Q: The only tryptophan in Muldoonvirus glutaredoxin lies on a strand, within the site covered by a 70-residue minibinder.

The target is: MIKVYGLPKRVENCYACKRTRQVLDALGVEYKYHEIYEMAGVISWKPGMRAVMQEARAVHGHSSVPLVYSGDTYVGGLRKLLEHLESLGYDTDI

The starting binder is: QFPFENSPISQSDLVYLFHPLREHLRYSEDRILQRLKRQLEAVMDKEVISSADFQEAKRIVKQMIRRINN

Co-folded model of the target and the binder:
Amino acid sequence: MIKVYGLPKRVENCYACKRTRQVLDALGVEYKYHEIYEMAGVISWKPGMRAVMQEARAVHGHSSVPLVYSGDTYVGGLRKLLEHLESLGYDTDI
Amino acid sequence: QFPFENSPISQSDLVYLFHPLREHLRYSEDRILQRLKRQLEAVMDKEVISSADFQEAKRIVKQMIRRINN
């Protein structure tokens, strides 16, 4: 199961978050997309999401979005996800 | 070159900029940028980012972008 942590979908200027969903959708890869913020008048962290991002930073040096896991295994951001999918035989040039 | 040096920053722009700015400065030896990064992190790590916090975060981001771009 691919897990993606990223910006709320309505934040349209995060190309990497959008492209990650587009590629996974197009290839039929099962994934969950976790929005890390709620933006309802003010910006707030969704429950548990601040901790997820802090752990990725502390353990993997990952400070950006999207943040991708395969099960409990750290993958990385968009570029590393595409490399991971290609290693599994997917064509990510779509 | 980061955008928004001379233009308004919305809430969506702030959450978008925070993560790439943090990554861009990950290994920066610029002590002023590292201090600004820590200040921005302190604001953005709050469970809820109030309107006053948002104004402070925008100010910090503008300073960071101006220094990075110049």
């Amino acid at each position: 199961m691919i897990k993606v942590y990223g910006l709320p979908k309505r934040v349209e200027n995060c190309y990497a978050c959008k492209r990650t969903r587009q590629v996974l959708d197009a290839l039929g890869v099962e994934y969950k997309y976790h929005e890390i913020y709620e933006m309802a008048g003010v910006i707030s962290w969704k429950p548990g999401m601040r901790a997820v991002m802090q752990e990725a930073r502390a353990v993997h040096g990952h400070s950006s979005v999207p943040l991708v896991y395969s099960g409990d295994t750290y993958v990385g951001g968009l570029r590393k996800l595409l490399e991971h999918l290609e290693s599994l035989g997917y064509d990510t040039d779509i | 070159q980061f955008p928004f040096e001379n233009s308004p920053i919305s809430q969506s722009d702030l959450v978008y900029l925070f993560h790439p700015l943090r990554e861009h400065l990950r290994y920066s030896e610029d002590r002023i940028l590292q201090r600004l990064k820590r200040q921005l992190e302190a604001v953005m790590d709050k469970e809820v980012i109030s309107s006053a916090d948002f104004q402070e975060a925008k100010r910090i981001v503008k300073q960071m972008i101006r220094r990075i771009n110049n």

How do they meet?

A: Everything said here about binding, structures and rankings alike, is computed rather than measured. The binder's first helix lays Val15 and His19 against a patch that includes target Leu7, Tyr37, Met39, Ile43 and Val65. From the second helix, Glu41 forms a salt bridge with target Arg57. In the following loop, Glu47 and Ile49 pair backbone to backbone with the target's tryptophan, Trp45, and Ile43. Each mutant is compared with the parent, the best design so far.

Q: What do the binder changes Gln11Glu, His19Tyr and Val48Lys do?

A: The mutant ranks about the same, so the parent stays. Tyr19 keeps histidine's hydrogen bond to target Tyr37 and extends its packing to Leu7, Ile36, Tyr37 and Ser64. Glu11 loses the hydrogen bond to the backbone of target Gly41, while Lys48 rests on target Ser44 as valine does. Gains and losses may cancel.

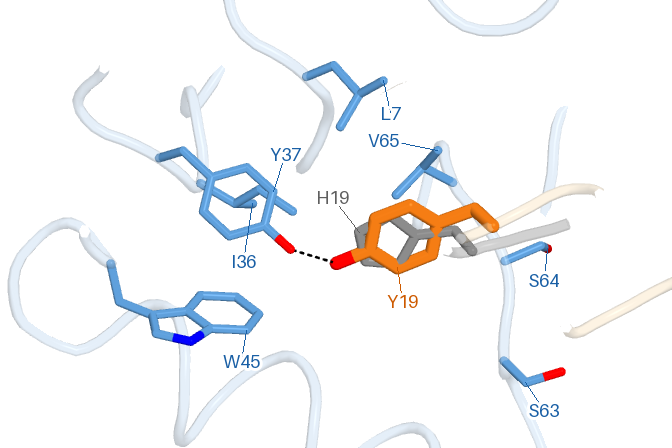
His19Tyr, with the old side chain gray, the new one orange, and target residues including Leu7, Tyr37 and Val65 blue. Throughout, dashed lines are the polar contacts of just the one model drawn; the text follows the consensus of the predictions, so the two can differ.

Q: How about Val15Gly, Glu41Trp and Glu47Asp?

A: That ranks far worse, with no reliable placement on the target. Glycine removes a side chain from the hydrophobic patch and tends to destabilize helices, and tryptophan cannot form a salt bridge with target Arg57. Either could matter, as could the shorter acid at position 47.

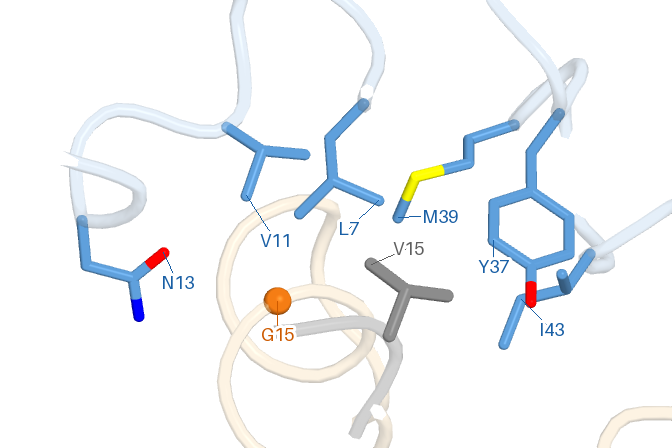
Val15Gly, laid onto the parent's pose, near target Leu7, Tyr37 and Ile43.

Q: And Val15Met, Glu41Asp and Ile49Trp?

A: This too ranks far worse, and its position is uncertain. Methionine and tryptophan may crowd target Ile43, which both original residues touch, and aspartate may fall short of target Arg57. No single change can be blamed.

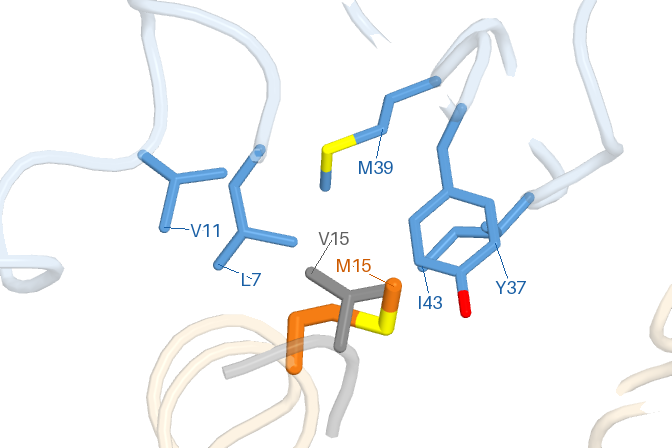
Val15Met beside target Tyr37, Met39 and Ile43.

Q: What happens with Gln11Arg, Lys46Glu and Ile49Val?

A: They rank far worse, without a dependable binding arrangement. In the parent, Gln11 and Ile49 both lie against target Ile43, while Lys46 only grazes the target. Disturbing the fit along that strand is a possible cause.

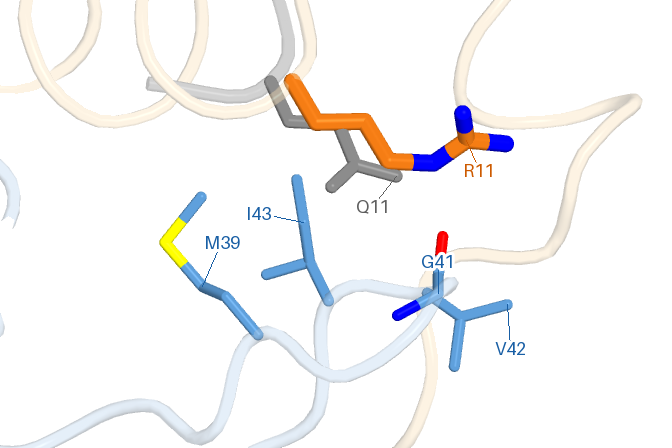
Gln11Arg beside target Met39, Gly41 and Ile43.

Q: What about Val15Leu alone?

A: It ranks level with the parent and is not kept. Leucine still meets target Tyr37, Met39 and Ile43 but leaves Leu7 and Val11, and binder Asp13 loses its hydrogen bond to target Asn13. The patch seems to accept either branched hydrophobic residue.

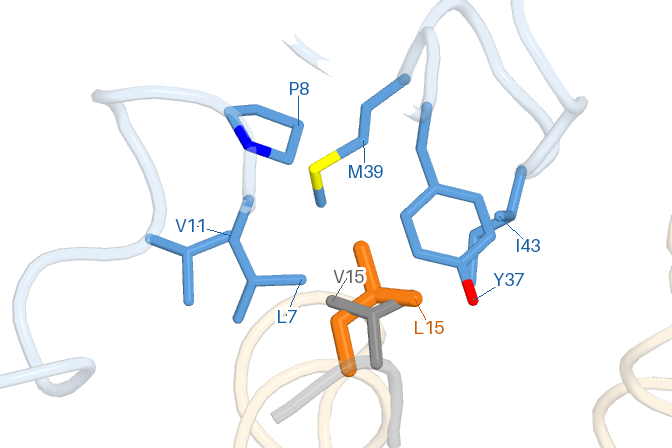
Val15Leu among target Leu7, Tyr37, Met39 and Ile43.

Q: How do Arg22Gln, Lys37Ser and Ser51Lys fare?

A: The mutant ranks far worse. Binder Arg22 and Lys37 both put positive charge near target Arg57, but Arg22 also leans against it. None of the replacements holds a lasting contact, and the binder shifts. The lost packing may outweigh any relief from repulsion.

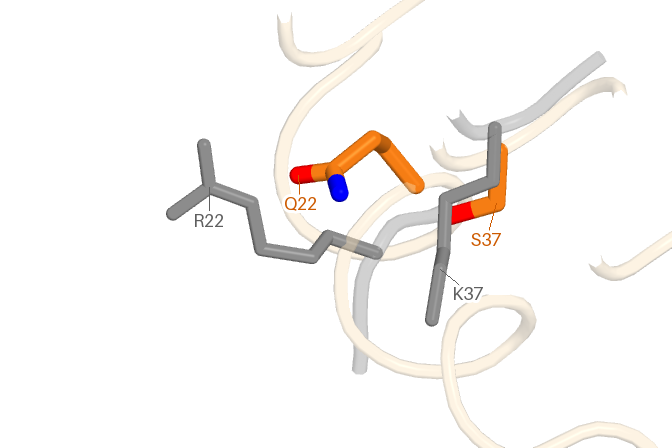
Arg22Gln and Lys37Ser, with the old binder laid onto the new pose and no target residue near enough to draw.

Q: What does Glu47Gln do?

A: It ranks better and becomes the parent. This loop residue keeps its backbone pairing with target Trp45 and trades a salt bridge to target Arg50 for a side-chain hydrogen bond to the Trp45 backbone. Glutamine's amide can donate such a bond, which may secure the loop against the strand.

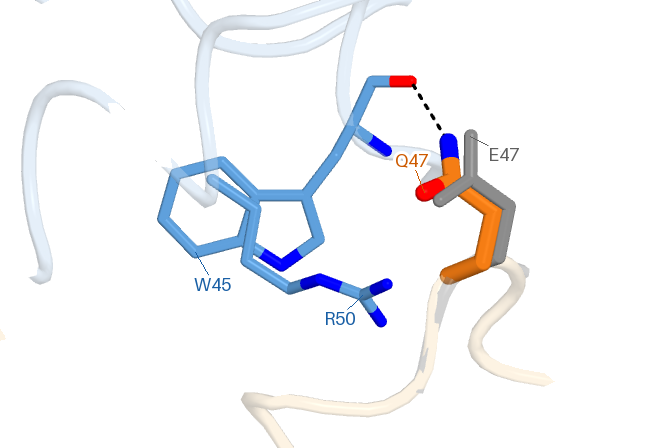
Glu47Gln beside target Trp45 and Arg50.

Q: And Val15Leu, His19Tyr and Arg26Glu together?

A: They rank better, and all are carried forward. Leu15 touches target Leu7 in place of Val11. Tyr19 adds packing against target Leu7, Ile36 and Tyr37 while preserving the hydrogen bond. Further along the helix, Glu26 exchanges arginine's contacts with target Gly61 for a salt bridge to Arg57. This mutant cannot separate their contributions.

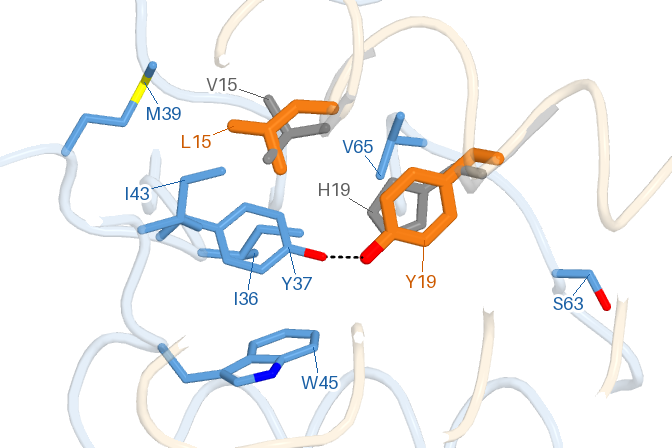
His19Tyr and Val15Leu among target Tyr37, Met39, Ile43 and Val65.

Q: What if only Tyr19His is made?

A: The reversal ranks worse, so tyrosine stays. Histidine still hydrogen bonds to target Tyr37, but its packing shrinks to Val65. This isolates a benefit of tyrosine in this parent, probably because its larger ring covers more of the patch.

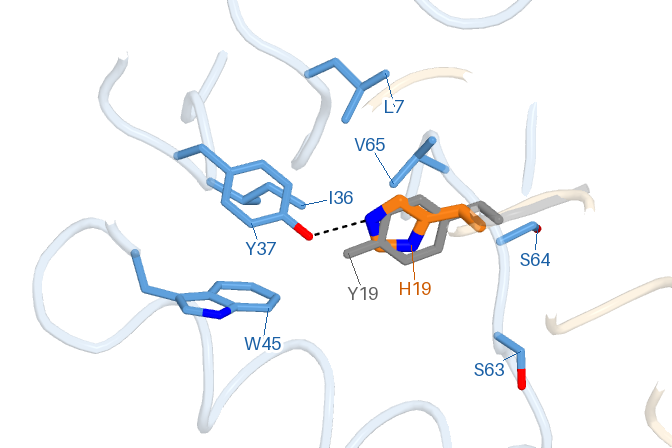
Tyr19His near target Leu7, Tyr37, Ser64 and Val65.

Q: What comes of Phe4Tyr, Pro20Glu and Gln47Glu?

A: This mutant ranks better and takes over as parent. Tyr4, in a loop, only brushes target Asn13, and Glu20 makes no persistent contact. Glu47 restores the salt bridge to target Arg50. Elsewhere, binder Glu23 settles against target Ser64, and binder Glu26 loses its bridge to Arg57. Removing proline may steady the first helix, but that is untested. Since glutamine ranks better in the earlier single change, the restored bridge cannot simply take the credit.

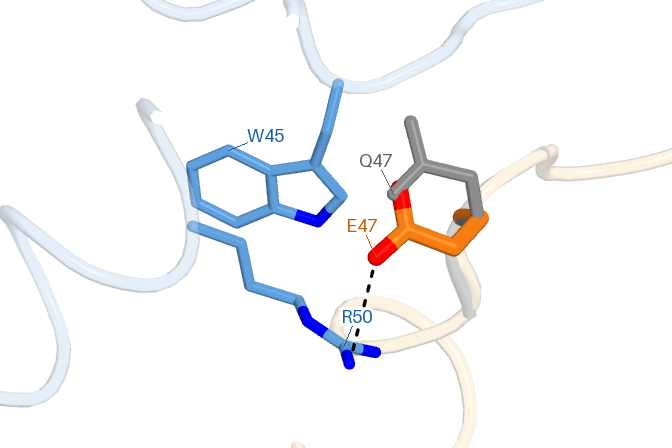
Gln47Glu beside target Trp45 and Arg50.

Q: How does Lys46Arg compare?

A: The ranking is essentially unchanged, and lysine stays. Both skim target Trp45 from the loop, and arginine also skims Arg50, so the swap appears to add little.

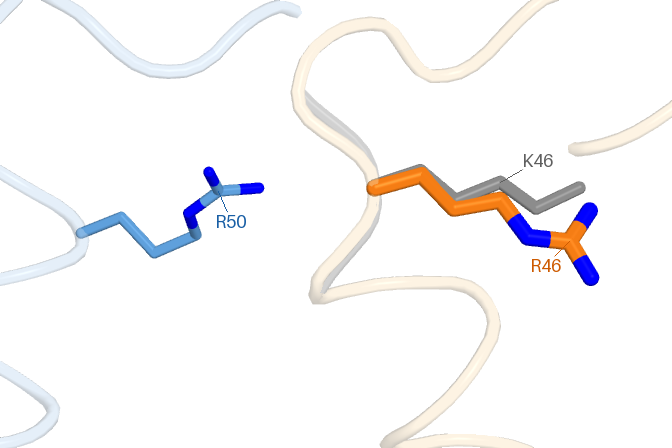
Lys46Arg near target Arg50.

Q: What about Leu15Val, Tyr19His and Glu26Ile?

A: Together they rank worse. Valine keeps leucine's contacts and adds target Val11, while position 26 is peripheral either way. Histidine gives up packing with target Leu7, Tyr37 and Ser64, the likeliest cause given its result alone.

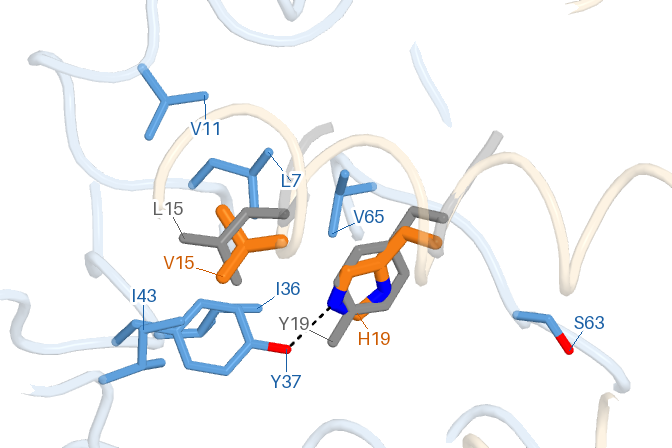
Tyr19His and Leu15Val among target Leu7, Val11, Tyr37 and Val65.

Q: And Ser51Ala?

A: It ranks no differently to speak of, and serine remains. Either side chain on the third helix hardly reaches target Val42, suggesting that the hydroxyl contributes little.

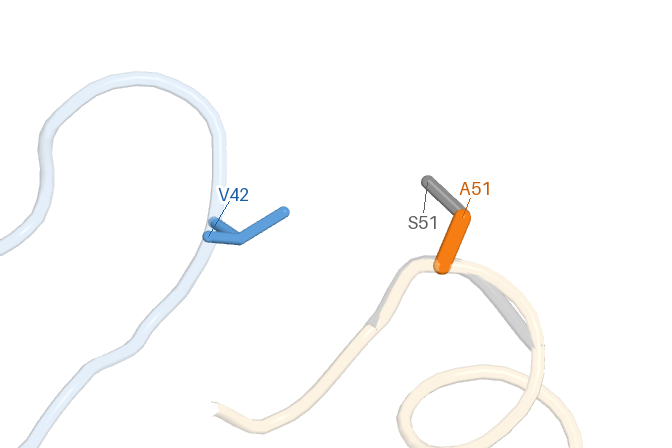
Ser51Ala near target Val42.

Q: What follows from Arg22Tyr, Glu26Val and Glu47Val?

A: The result ranks worse. Tyr22 replaces a like-charge encounter with a hydrogen bond to target Arg57, but lacks arginine's bond to the backbone of target Ser63. Val47 keeps the backbone pairing without the bridge to target Arg50, and Val26 has no stable contact. The lost polar interactions may cost more than the new bond supplies.

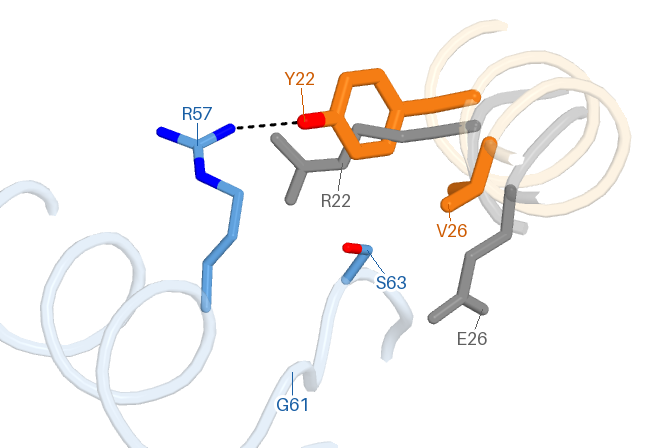
Arg22Tyr and Glu26Val near target Arg57, Gly61 and Ser63.

Q: How about Tyr19Arg, Glu41Met and Lys46Gln?

A: That combination ranks worse. Arg19 bonds to the backbone of target Val65 but loses the ring's packing and its bond to Tyr37. Met41 forfeits the salt bridge to target Arg57. New contacts, including a bond from the Gln46 backbone to target Trp45, apparently do not compensate.

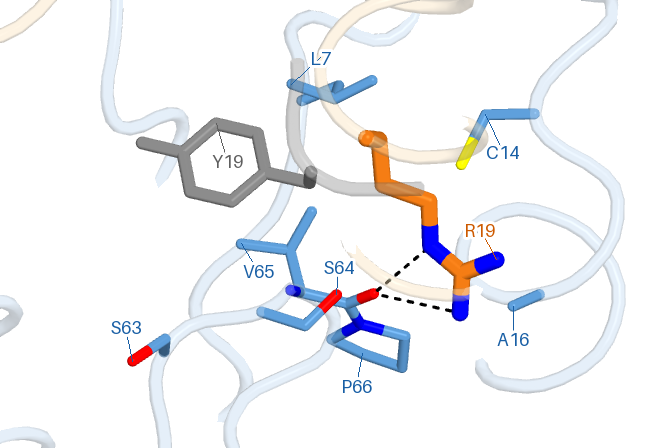
Tyr19Arg near target Leu7, Ser64 and Val65.

Q: And Asp13Ser, Tyr16Arg and Tyr19Ile?

A: These rank far worse. Along the first helix, Ser13 loses the hydrogen bond to target Asn13, and Arg16 touches that asparagine but no longer target Cys14. Ile19 meets target Leu7 and Val65 while missing Tyr37 and Ser64. The losses probably add up.

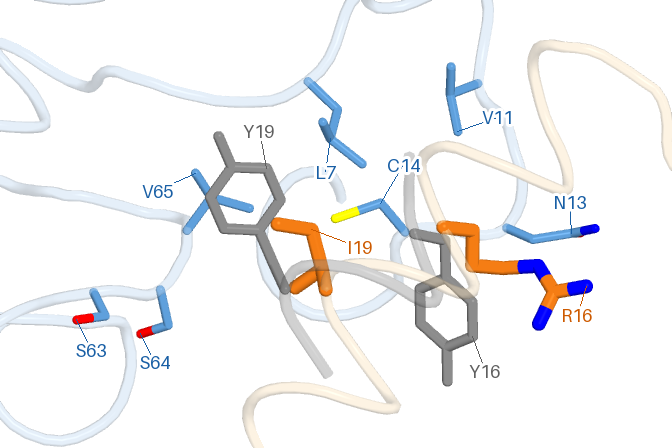
Tyr19Ile and Tyr16Arg near target Leu7, Asn13, Cys14 and Val65.

Q: Which design is best overall?

A: The current parent, which ranks far better than the start and has a confidently predicted interface. It carries Phe4Tyr, Val15Leu, His19Tyr, Pro20Glu and Arg26Glu, with position 47 back at glutamate.

Its sequence is: QFPYENSPISQSDLLYLFYELREHLEYSEDRILQRLKRQLEAVMDKEVISSADFQEAKRIVKQMIRRINN

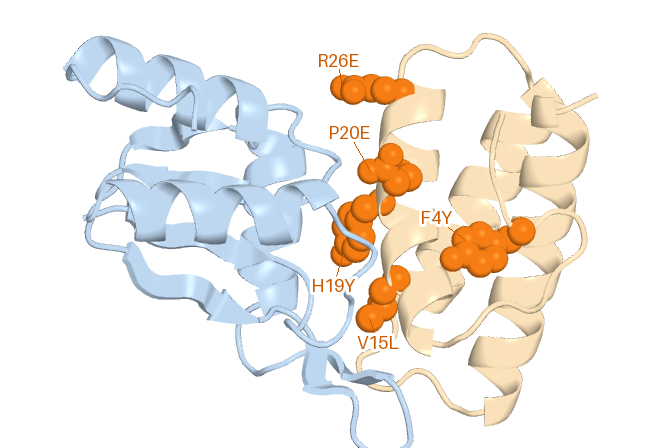
The final complex, with the target pale blue, the binder pale orange, and side chains differing from the start as orange spheres.

Q: What does this target want from a binder?

A: The predictions favor a helix covering the patch around target Leu7, Tyr37 and Ile43. The clearest preference is tyrosine at binder position 19, combining broad packing with a hydrogen bond, beside leucine or valine at 15. Binder Gln11, Asp13 and Tyr16 supply flanking polar and aromatic contacts, though none is tested alone.

They also favor a loop pairing with the target's Ile43 to Trp45 strand, with isoleucine at binder position 49 and glutamate or glutamine at 47. Near target Arg57, the best design keeps the acidic binder Glu41 and, despite its charge, binder Arg22. Conservative swaps at binder positions 46 and 51 matter little.

The predictions argue against histidine at binder position 19. Less certainly, because the changes come in groups, they disfavor arginine or isoleucine there, glycine or methionine at 15, resizing Ile49, and replacing Arg22 or Glu41.